Side-chain swaps in a minibinder against the cation-independent mannose-6-phosphate receptor

Target, the fibronectin type-II domain of the human receptor: DGCTLTDEQLLYSFNLSSLSTSTFKVTRDSRTYSVGVCTFAVGPEQGGCKDGGVCLLSGTKGASFGRLQSMKLDYRHQDEAVVLSYVNGDRCPPETDDGVPCVFPFIFNGKSYEECIIESRAKLWCSTTADYDRDHEWGFCRHSNSYRTSSIIFKCDEDEDIGRPQVFSEVRGCDVTFEWKTKVVCPP

Starting binder, 89 residues: SNMTFKEALERIKELIESGEISEDYLPYVDILLEYAEDPLADEKYEAFVDGNQYEADLLFEEILRNNGMPEEDVDFYIQMLDILLNKIQ

The predicted pose of the binder on its target:
Amino acid sequence: DGCTLTDEQLLYSFNLSSLSTSTFKVTRDSRTYSVGVCTFAVGPEQGGCKDGGVCLLSGTKGASFGRLQSMKLDYRHQDEAVVLSYVNGDRCPPETDDGVPCVFPFIFNGKSYEECIIESRAKLWCSTTADYDRDHEWGFCRHSNSYRTSSIIFKCDEDEDIGRPQVFSEVRGCDVTFEWKTKVVCPP
Amino acid sequence: SNMTFKEALERIKELIESGEISEDYLPYVDILLEYAEDPLADEKYEAFVDGNQYEADLLFEEILRNNGMPEEDVDFYIQMLDILLNKIQ
Repeated sequence: DGCTLTDEQLLYSFNLSSLSTSTFKVTRDSRTYSVGVCTFAVGPEQGGCKDGGVCLLSGTKGASFGRLQSMKLDYRHQDEAVVLSYVNGDRCPPETDDGVPCVFPFIFNGKSYEECIIESRAKLWCSTTADYDRDHEWGFCRHSNSYRTSSIIFKCDEDEDIGRPQVFSEVRGCDVTFEWKTKVVCPP
Repeated sequence: SNMTFKEALERIKELIESGEISEDYLPYVDILLEYAEDPLADEKYEAFVDGNQYEADLLFEEILRNNGMPEEDVDFYIQMLDILLNKIQ
């Protein structure tokens, strides 16, 4: 039952199980996501993103945009769309106290850093450019209590077969939404 | 990794002594070691190693609050611990 959705108003059951047999890679602006439909987005060998339904990939590392165990399927009547969502992913990327996004990785004293650091300061800080040594733009990190989420908006398209996801929106590395036109969600 | 939470913090301390991790982190490692004996500590570390950052953060928040960490410091130490543990992964 995990990959089916019954809508009481339509009196119809959507079955996405055919999409769960593989993962789908999607790239936007040099960021590559692996997308699982009712399945893990990565295998157990991938660093980070264990149990993730959507993962942002970075070499052998990954950032979870929501756990498979959190999956929900809903039908959004006003958009005529099946929406799959994942929540409780990795912590959202930090910003400085002034609300400027941290940039990762960044170079400090010739070394690359992927997180806020304390070096040379009494509080956690980050560069706001990719190269602190060049630009000297930085700020103290503000703690985030938010965790990454993702959604896949499936739209019926009789002219598609399986189709594939495309990135629809990204919000500050904290939420990603895909749109997926497919015959799989078309009612009879 | 099969390290305990305490062993992970002690490993970080070793890396500070060798210079691989900045000694500026040492006061925070020393404070975090005070929480290493909490019954939930190893469950928190296991969640972190498994890549379940949400659960790992919730467990550590519980550890900090149960042991009297001032409310204004809780989010900082959650972030600090995650940063430190990432250095040995």

The site lay largely on target loops. Binder S22, D24, Y25 and Y28 met the target stretch from I118 to A122. On binder helix 4, Q53, Y54 and D57 faced target N88, D90, R91 and Y147, while helix 5 ran across target L124, between E115 and H143. All structures and binding outcomes here were predicted, not measured. Each design was made from, and compared with, the best one so far, called the reference.

Against the starting binder, E10K with D82S was predicted to give a slightly better binder. Position 10, on helix 1, had no steady target contact with either side chain. On helix 5, D82 had only grazed target E115, whereas serine hydrogen-bonded to target R91. Binder E55 also gained a salt bridge to target R67, and binder Q79 lost its hydrogen bond to target H143. The new polar contacts may have helped, but neither swap was tested alone. Both were carried forward.

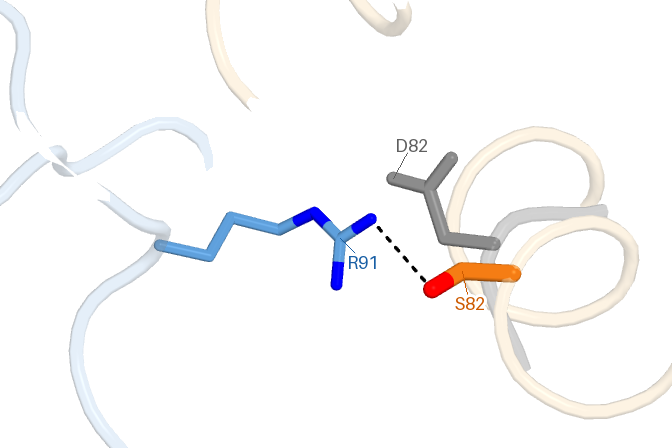
D82S beside target R91, with the old side chain in gray, the new one in orange and the target residue in blue. Dashes in these pictures mark polar contacts in a single prediction; the text goes by what most predictions agree on, which may be fewer bonds.

Y54Q with S82E destabilized the modelled complex. On helix 4, Y54 had rested against target N88 and Y147, and glutamine kept only the Y147 contact. E82 formed a salt bridge with target R91, but binder Q53 lost its hydrogen bond to that arginine's backbone. The new charge pair apparently did not offset the loss of the broad tyrosine ring and the rearrangement nearby. The reference stood.

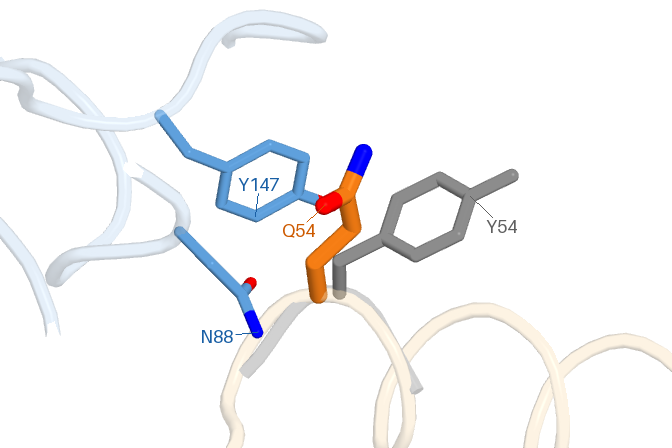
Y54Q with target N88 and Y147, the old binder laid onto the new pose.

With D24G and Q53N, binding was expected to be about the same. Glycine on helix 2 gave up the hydrogen bond from D24 to the backbone of target S120. Q53 had lain against target D90 and R91, which the shorter asparagine scarcely reached. However, binder N52 and Y54 formed main-chain hydrogen bonds with target R91 and G89, respectively, possibly compensating. Neither swap was kept.

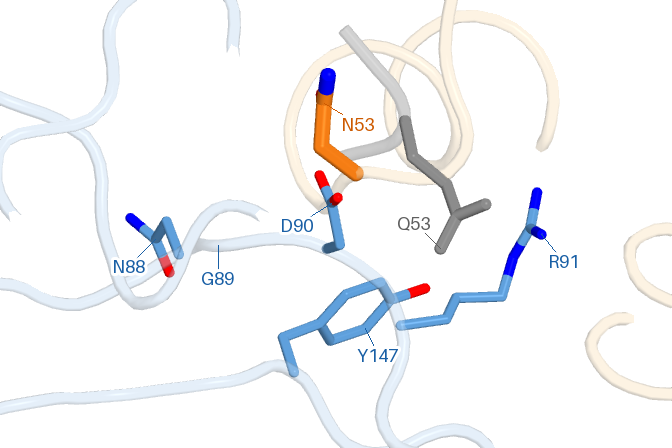
Q53N among target N88, G89, D90, R91 and Y147.

Carrying N52E and Q79M, the binder was predicted to grip the target about as tightly as the reference did. Loop residue N52 had brushed target D51 and R67, and glutamate placed a like charge near D51. On helix 5, methionine leaned on target L124 just as glutamine had. Either both effects were small, or a more hydrophobic contact balanced some repulsion. The reference was retained.

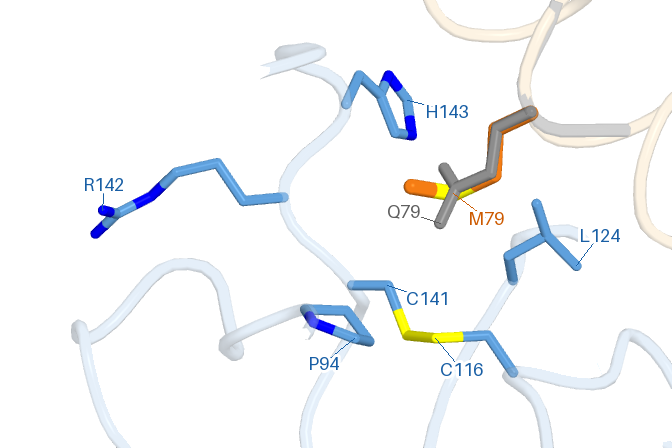
Q79M with nearby target residues, including C116, L124 and H143.

According to the model, Q53Y with F76L likely had little effect on binding. Tyrosine stayed against target D90 and R91 but lacked glutamine's hydrogen bond to the R91 backbone. On helix 5, F76 had covered target L124 and H143, whereas leucine only skimmed L124. Binder D24 and Y28 also lost hydrogen bonds to the target backbone. The contacts did not explain why these losses were tolerated, and the swaps were not adopted.

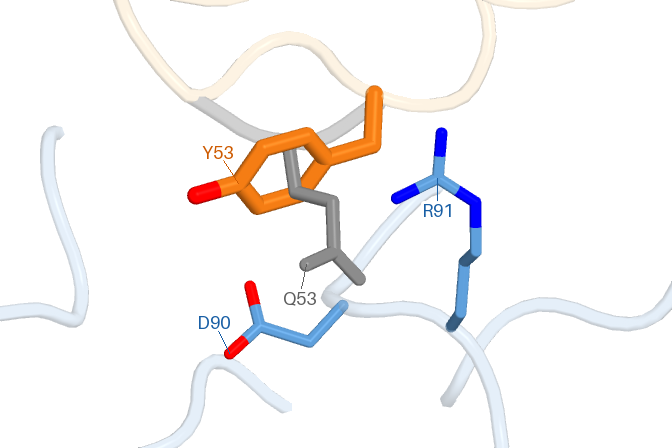
Q53Y beside target D90 and R91.

D24H with D57F was classed as strongly reducing predicted affinity. The binder could not be placed reliably, so only the old contacts were informative. D24 had bonded to the backbone of target S120, and D57, on helix 4, had made a salt bridge with target R91 and a hydrogen bond with target Y147. Phenylalanine can make neither. Since glycine had been tolerated at position 24, D57F was the likelier cause, although a bulky histidine could also have interfered. Both were discarded.

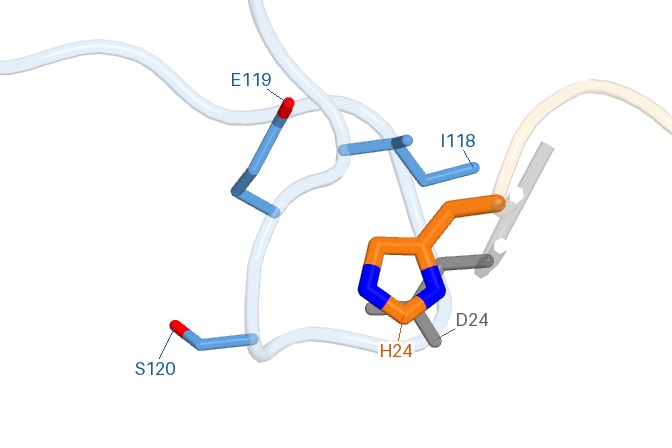
D24H with target I118, E119 and S120.

Relative to the reference, S22H with E55Q was predicted to leave binding essentially unchanged. Histidine at loop position 22 sat against target E119, as serine had. Removing the charge at position 55, on helix 4, ended the salt bridge to target R67, while binder N52 settled against that arginine. The bridge therefore appeared dispensable in this setting. The reference stayed in place.

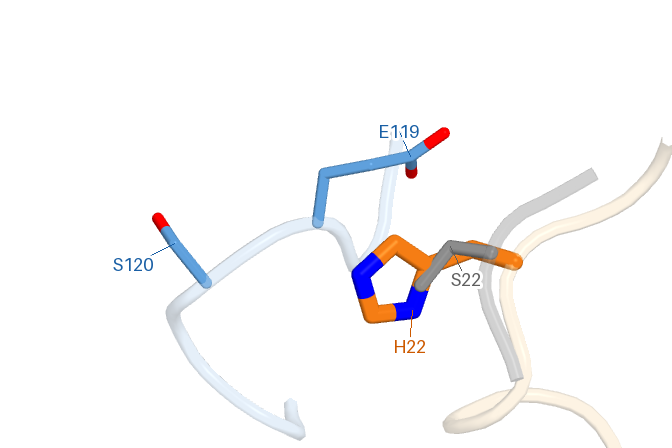
S22H beside target E119 and S120.

S22R with Q53L greatly destabilized the computed complex, and no trustworthy binding arrangement emerged. S22 had touched target E119, and Q53 had contacted target D90 and hydrogen-bonded to the backbone of R91. Arginine may have been too large for its position despite the acid nearby, and leucine offered no polar group to a charged surface. Their effects could not be separated, and neither was kept.

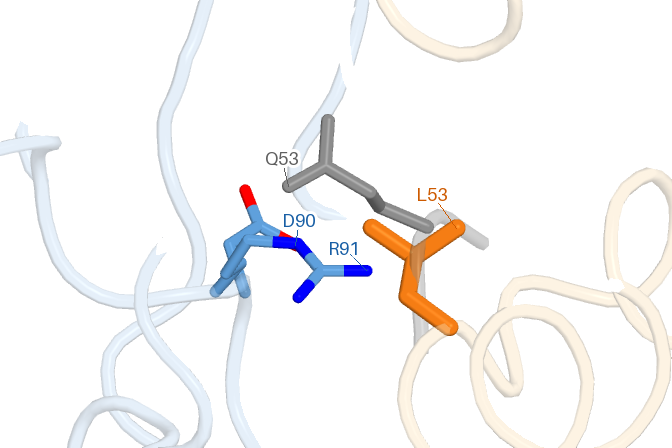
Q53L with target D90 and R91.

With Y54L and S82W, binding was expected to be compromised. Leucine preserved tyrosine's contacts with target N88 and Y147, though it offers a smaller, nonaromatic surface. Tryptophan lost serine's hydrogen bond to target R91 and made only glancing contact with target E115, so its bulk seemed to add little. The salt bridge from binder E55 to target R67 also disappeared. The design was set aside.

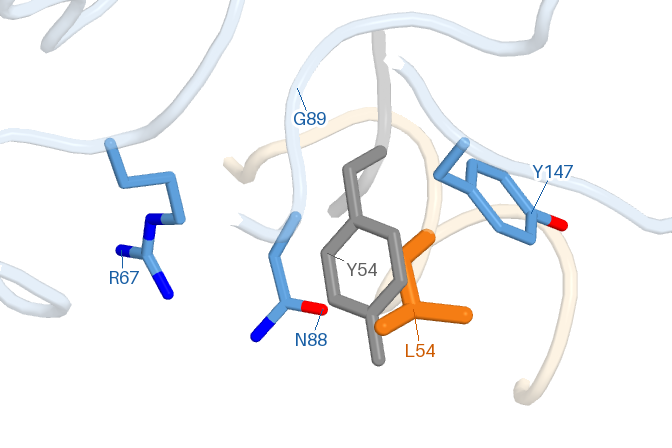
Y54L among target R67, N88, G89 and Y147.

Once S18A and Q53R were made, the binder was predicted to hold the target more loosely than the reference did. Position 18, on helix 1, made no lasting target contact before or after. R53 still touched target D90 but lost glutamine's contacts with target R91, perhaps because the arginines repelled each other. Farther away, binder S22 and Y25 lost their hold on target E119. Neither swap was carried forward.

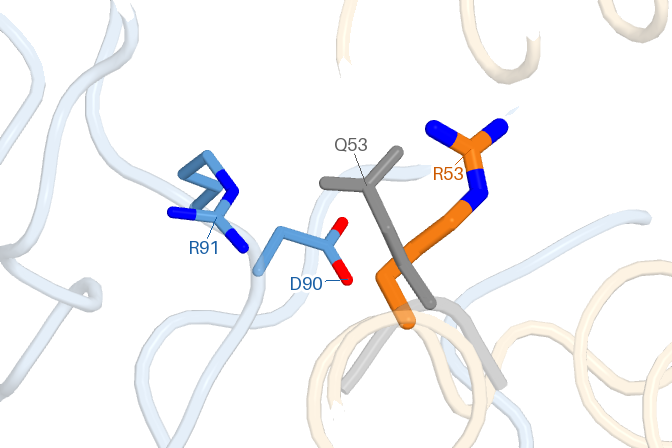
Q53R beside target D90 and R91.

The model indicated that Q53R with F76H likely diminished binding by a large margin. Arginine again contacted target D90 without engaging R91. Histidine kept phenylalanine's contact with target L124 but not with H143. Binder D24 moved its hydrogen bond from the backbone of target S120 to that of R121, and binder Y25 lost its bond to target E119. The drop exceeded that of the previous Q53R design, suggesting that a polar ring suited the hydrophobic surface at L124 poorly. The reference stood.

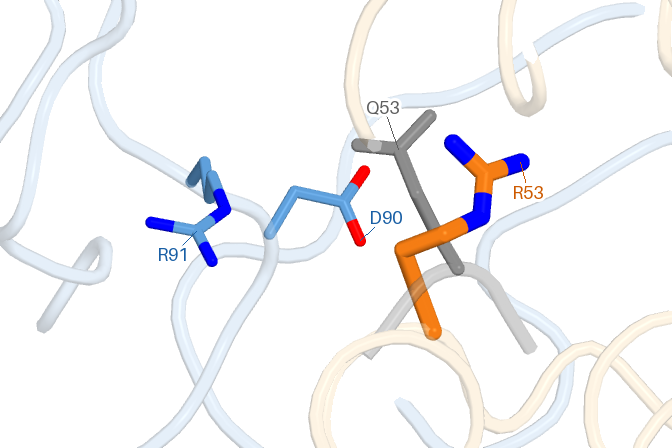
Q53R, with target D90 and R91 drawn.

S22R with S82Y was classed as affinity-reducing in the prediction. R22 left serine's contact with target E119 and only brushed target I117 and I118. Y82 lost the hydrogen bond to target R91 and found no steady partner. The binder shifted on the target, and its D24 and Y25 lost their hydrogen bonds to the target's I118 to S120 loop. One or both large side chains may have disturbed the fit, and both were dropped.

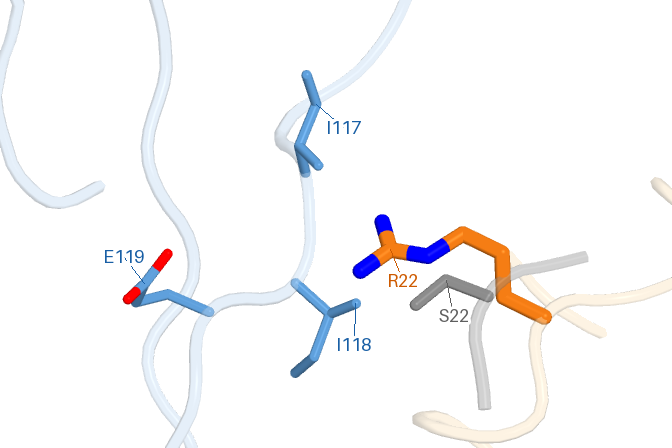
S22R with target I117, I118 and E119.

Against the reference, Q79D with N86K, both on helix 5, was predicted to yield a better binder. Q79 had rested on target L124, whereas aspartate formed a salt bridge with target R91 and a hydrogen bond with target H143. Lysine turned asparagine's hydrogen bond to target E115 into a salt bridge. Binder F76 and M80 also gained contact with target I118, although binder Q53 lost its bond to the target backbone. Each swap set an opposite charge beside a charged target residue, which plausibly explained their joint benefit. This design became the reference.

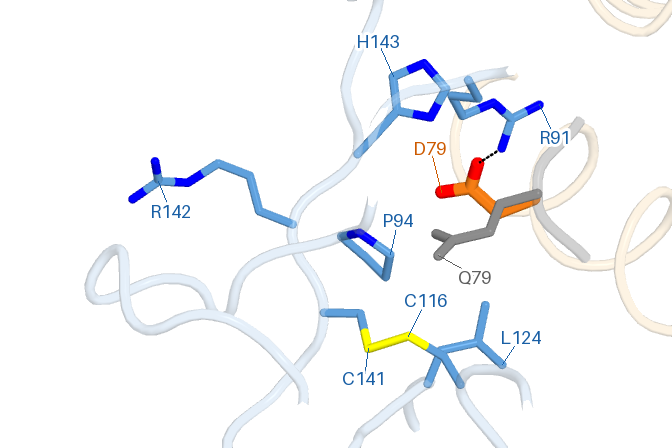
Q79D with surrounding target residues, including R91, L124 and H143.

R11K with S82D stabilized the modelled complex. Neither side chain at position 11, on helix 1, made steady target contact. In this reference S82 hardly reached target R91, and the restored aspartate formed a salt bridge with it, despite lying near the like charge of target E115. The same aspartate had made no such bridge in the starting binder, so its value probably depended on its surroundings. Binder K86, one helical turn away, may have eased the repulsion from E115, though a contribution from R11K could not be excluded. Both swaps were carried forward.

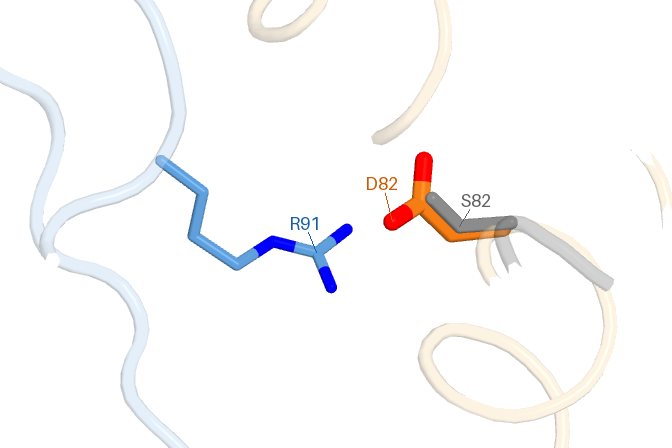
S82D beside target R91.

With Q53E and K86H, binding was expected to suffer. Q53, which now lay against target Y147, gave way to a glutamate that paired with target R91 but also approached the negative charge of target D90. Histidine hydrogen-bonded to target E115 in place of lysine's salt bridge, and binder F76 lost contact with target I118. Repulsion at D90, the lost charge pair at E115, or both may have outweighed the new bridge. Neither swap was kept.

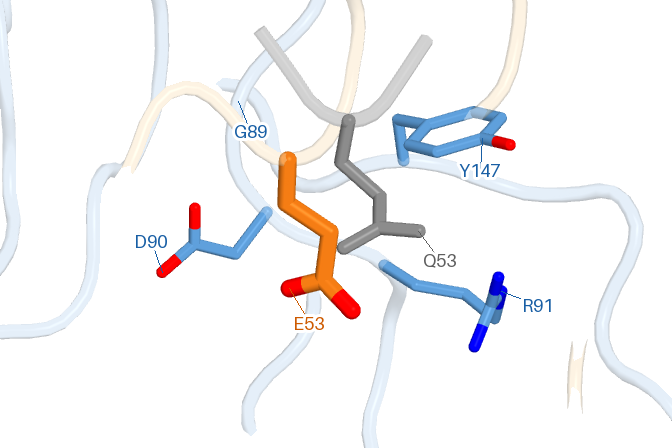
Q53E among target G89, D90, R91 and Y147.

The best design overall carried E10K, R11K, Q79D and N86K, with position 82 back at its original aspartate. It was predicted to bind far better than the starting binder, and its interface was modelled with confidence.

Final binder: SNMTFKEALKKIKELIESGEISEDYLPYVDILLEYAEDPLADEKYEAFVDGNQYEADLLFEEILRNNGMPEEDVDFYIDMLDILLKKIQ

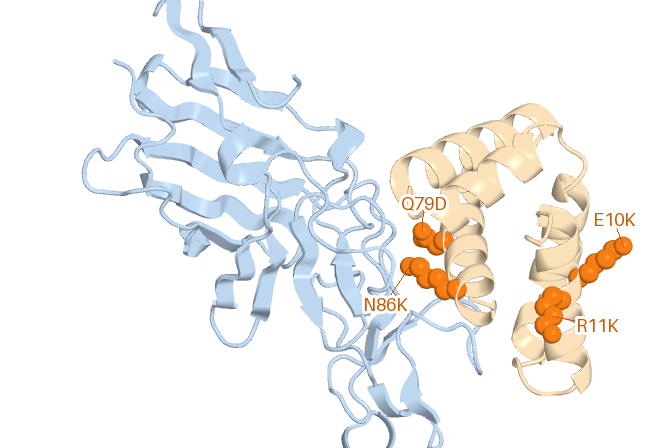
The whole final complex, with the target in pale blue, the binder in pale orange and the side chains that differ from the start as orange spheres.

Taken together, the predictions favored matched charges around a hydrophobic patch. Binder aspartates at 57, 79 and 82 gathered around target R91, with D57 also bonding to target Y147 and D79 to target H143, while a lysine at binder position 86 paired with target E115. The nonpolar binder residues F76, M80 and I83 covered the patch formed by target C116, I118 and L124. Binder tyrosines at 25 and 28 lay on target I118, with S22 and D24 on the adjoining target loop residues, and a tyrosine at 54 lay on target N88 and Y147. Binder position 53 was best served by an uncharged side chain with a polar group, glutamine being retained and asparagine and tyrosine tolerated.

The predictions disfavored designs with leucine or a charged residue at binder position 53, glutamine or leucine at 54, phenylalanine at 57, arginine at 22, histidine at 24, 76 or 86, or a large aromatic residue at 82. An added salt bridge to target R91 was not enough in itself, since designs with glutamate at 53 or 82 formed one and were still predicted to bind less well. Because the swaps came in pairs, each of these single-position preferences remained an inference.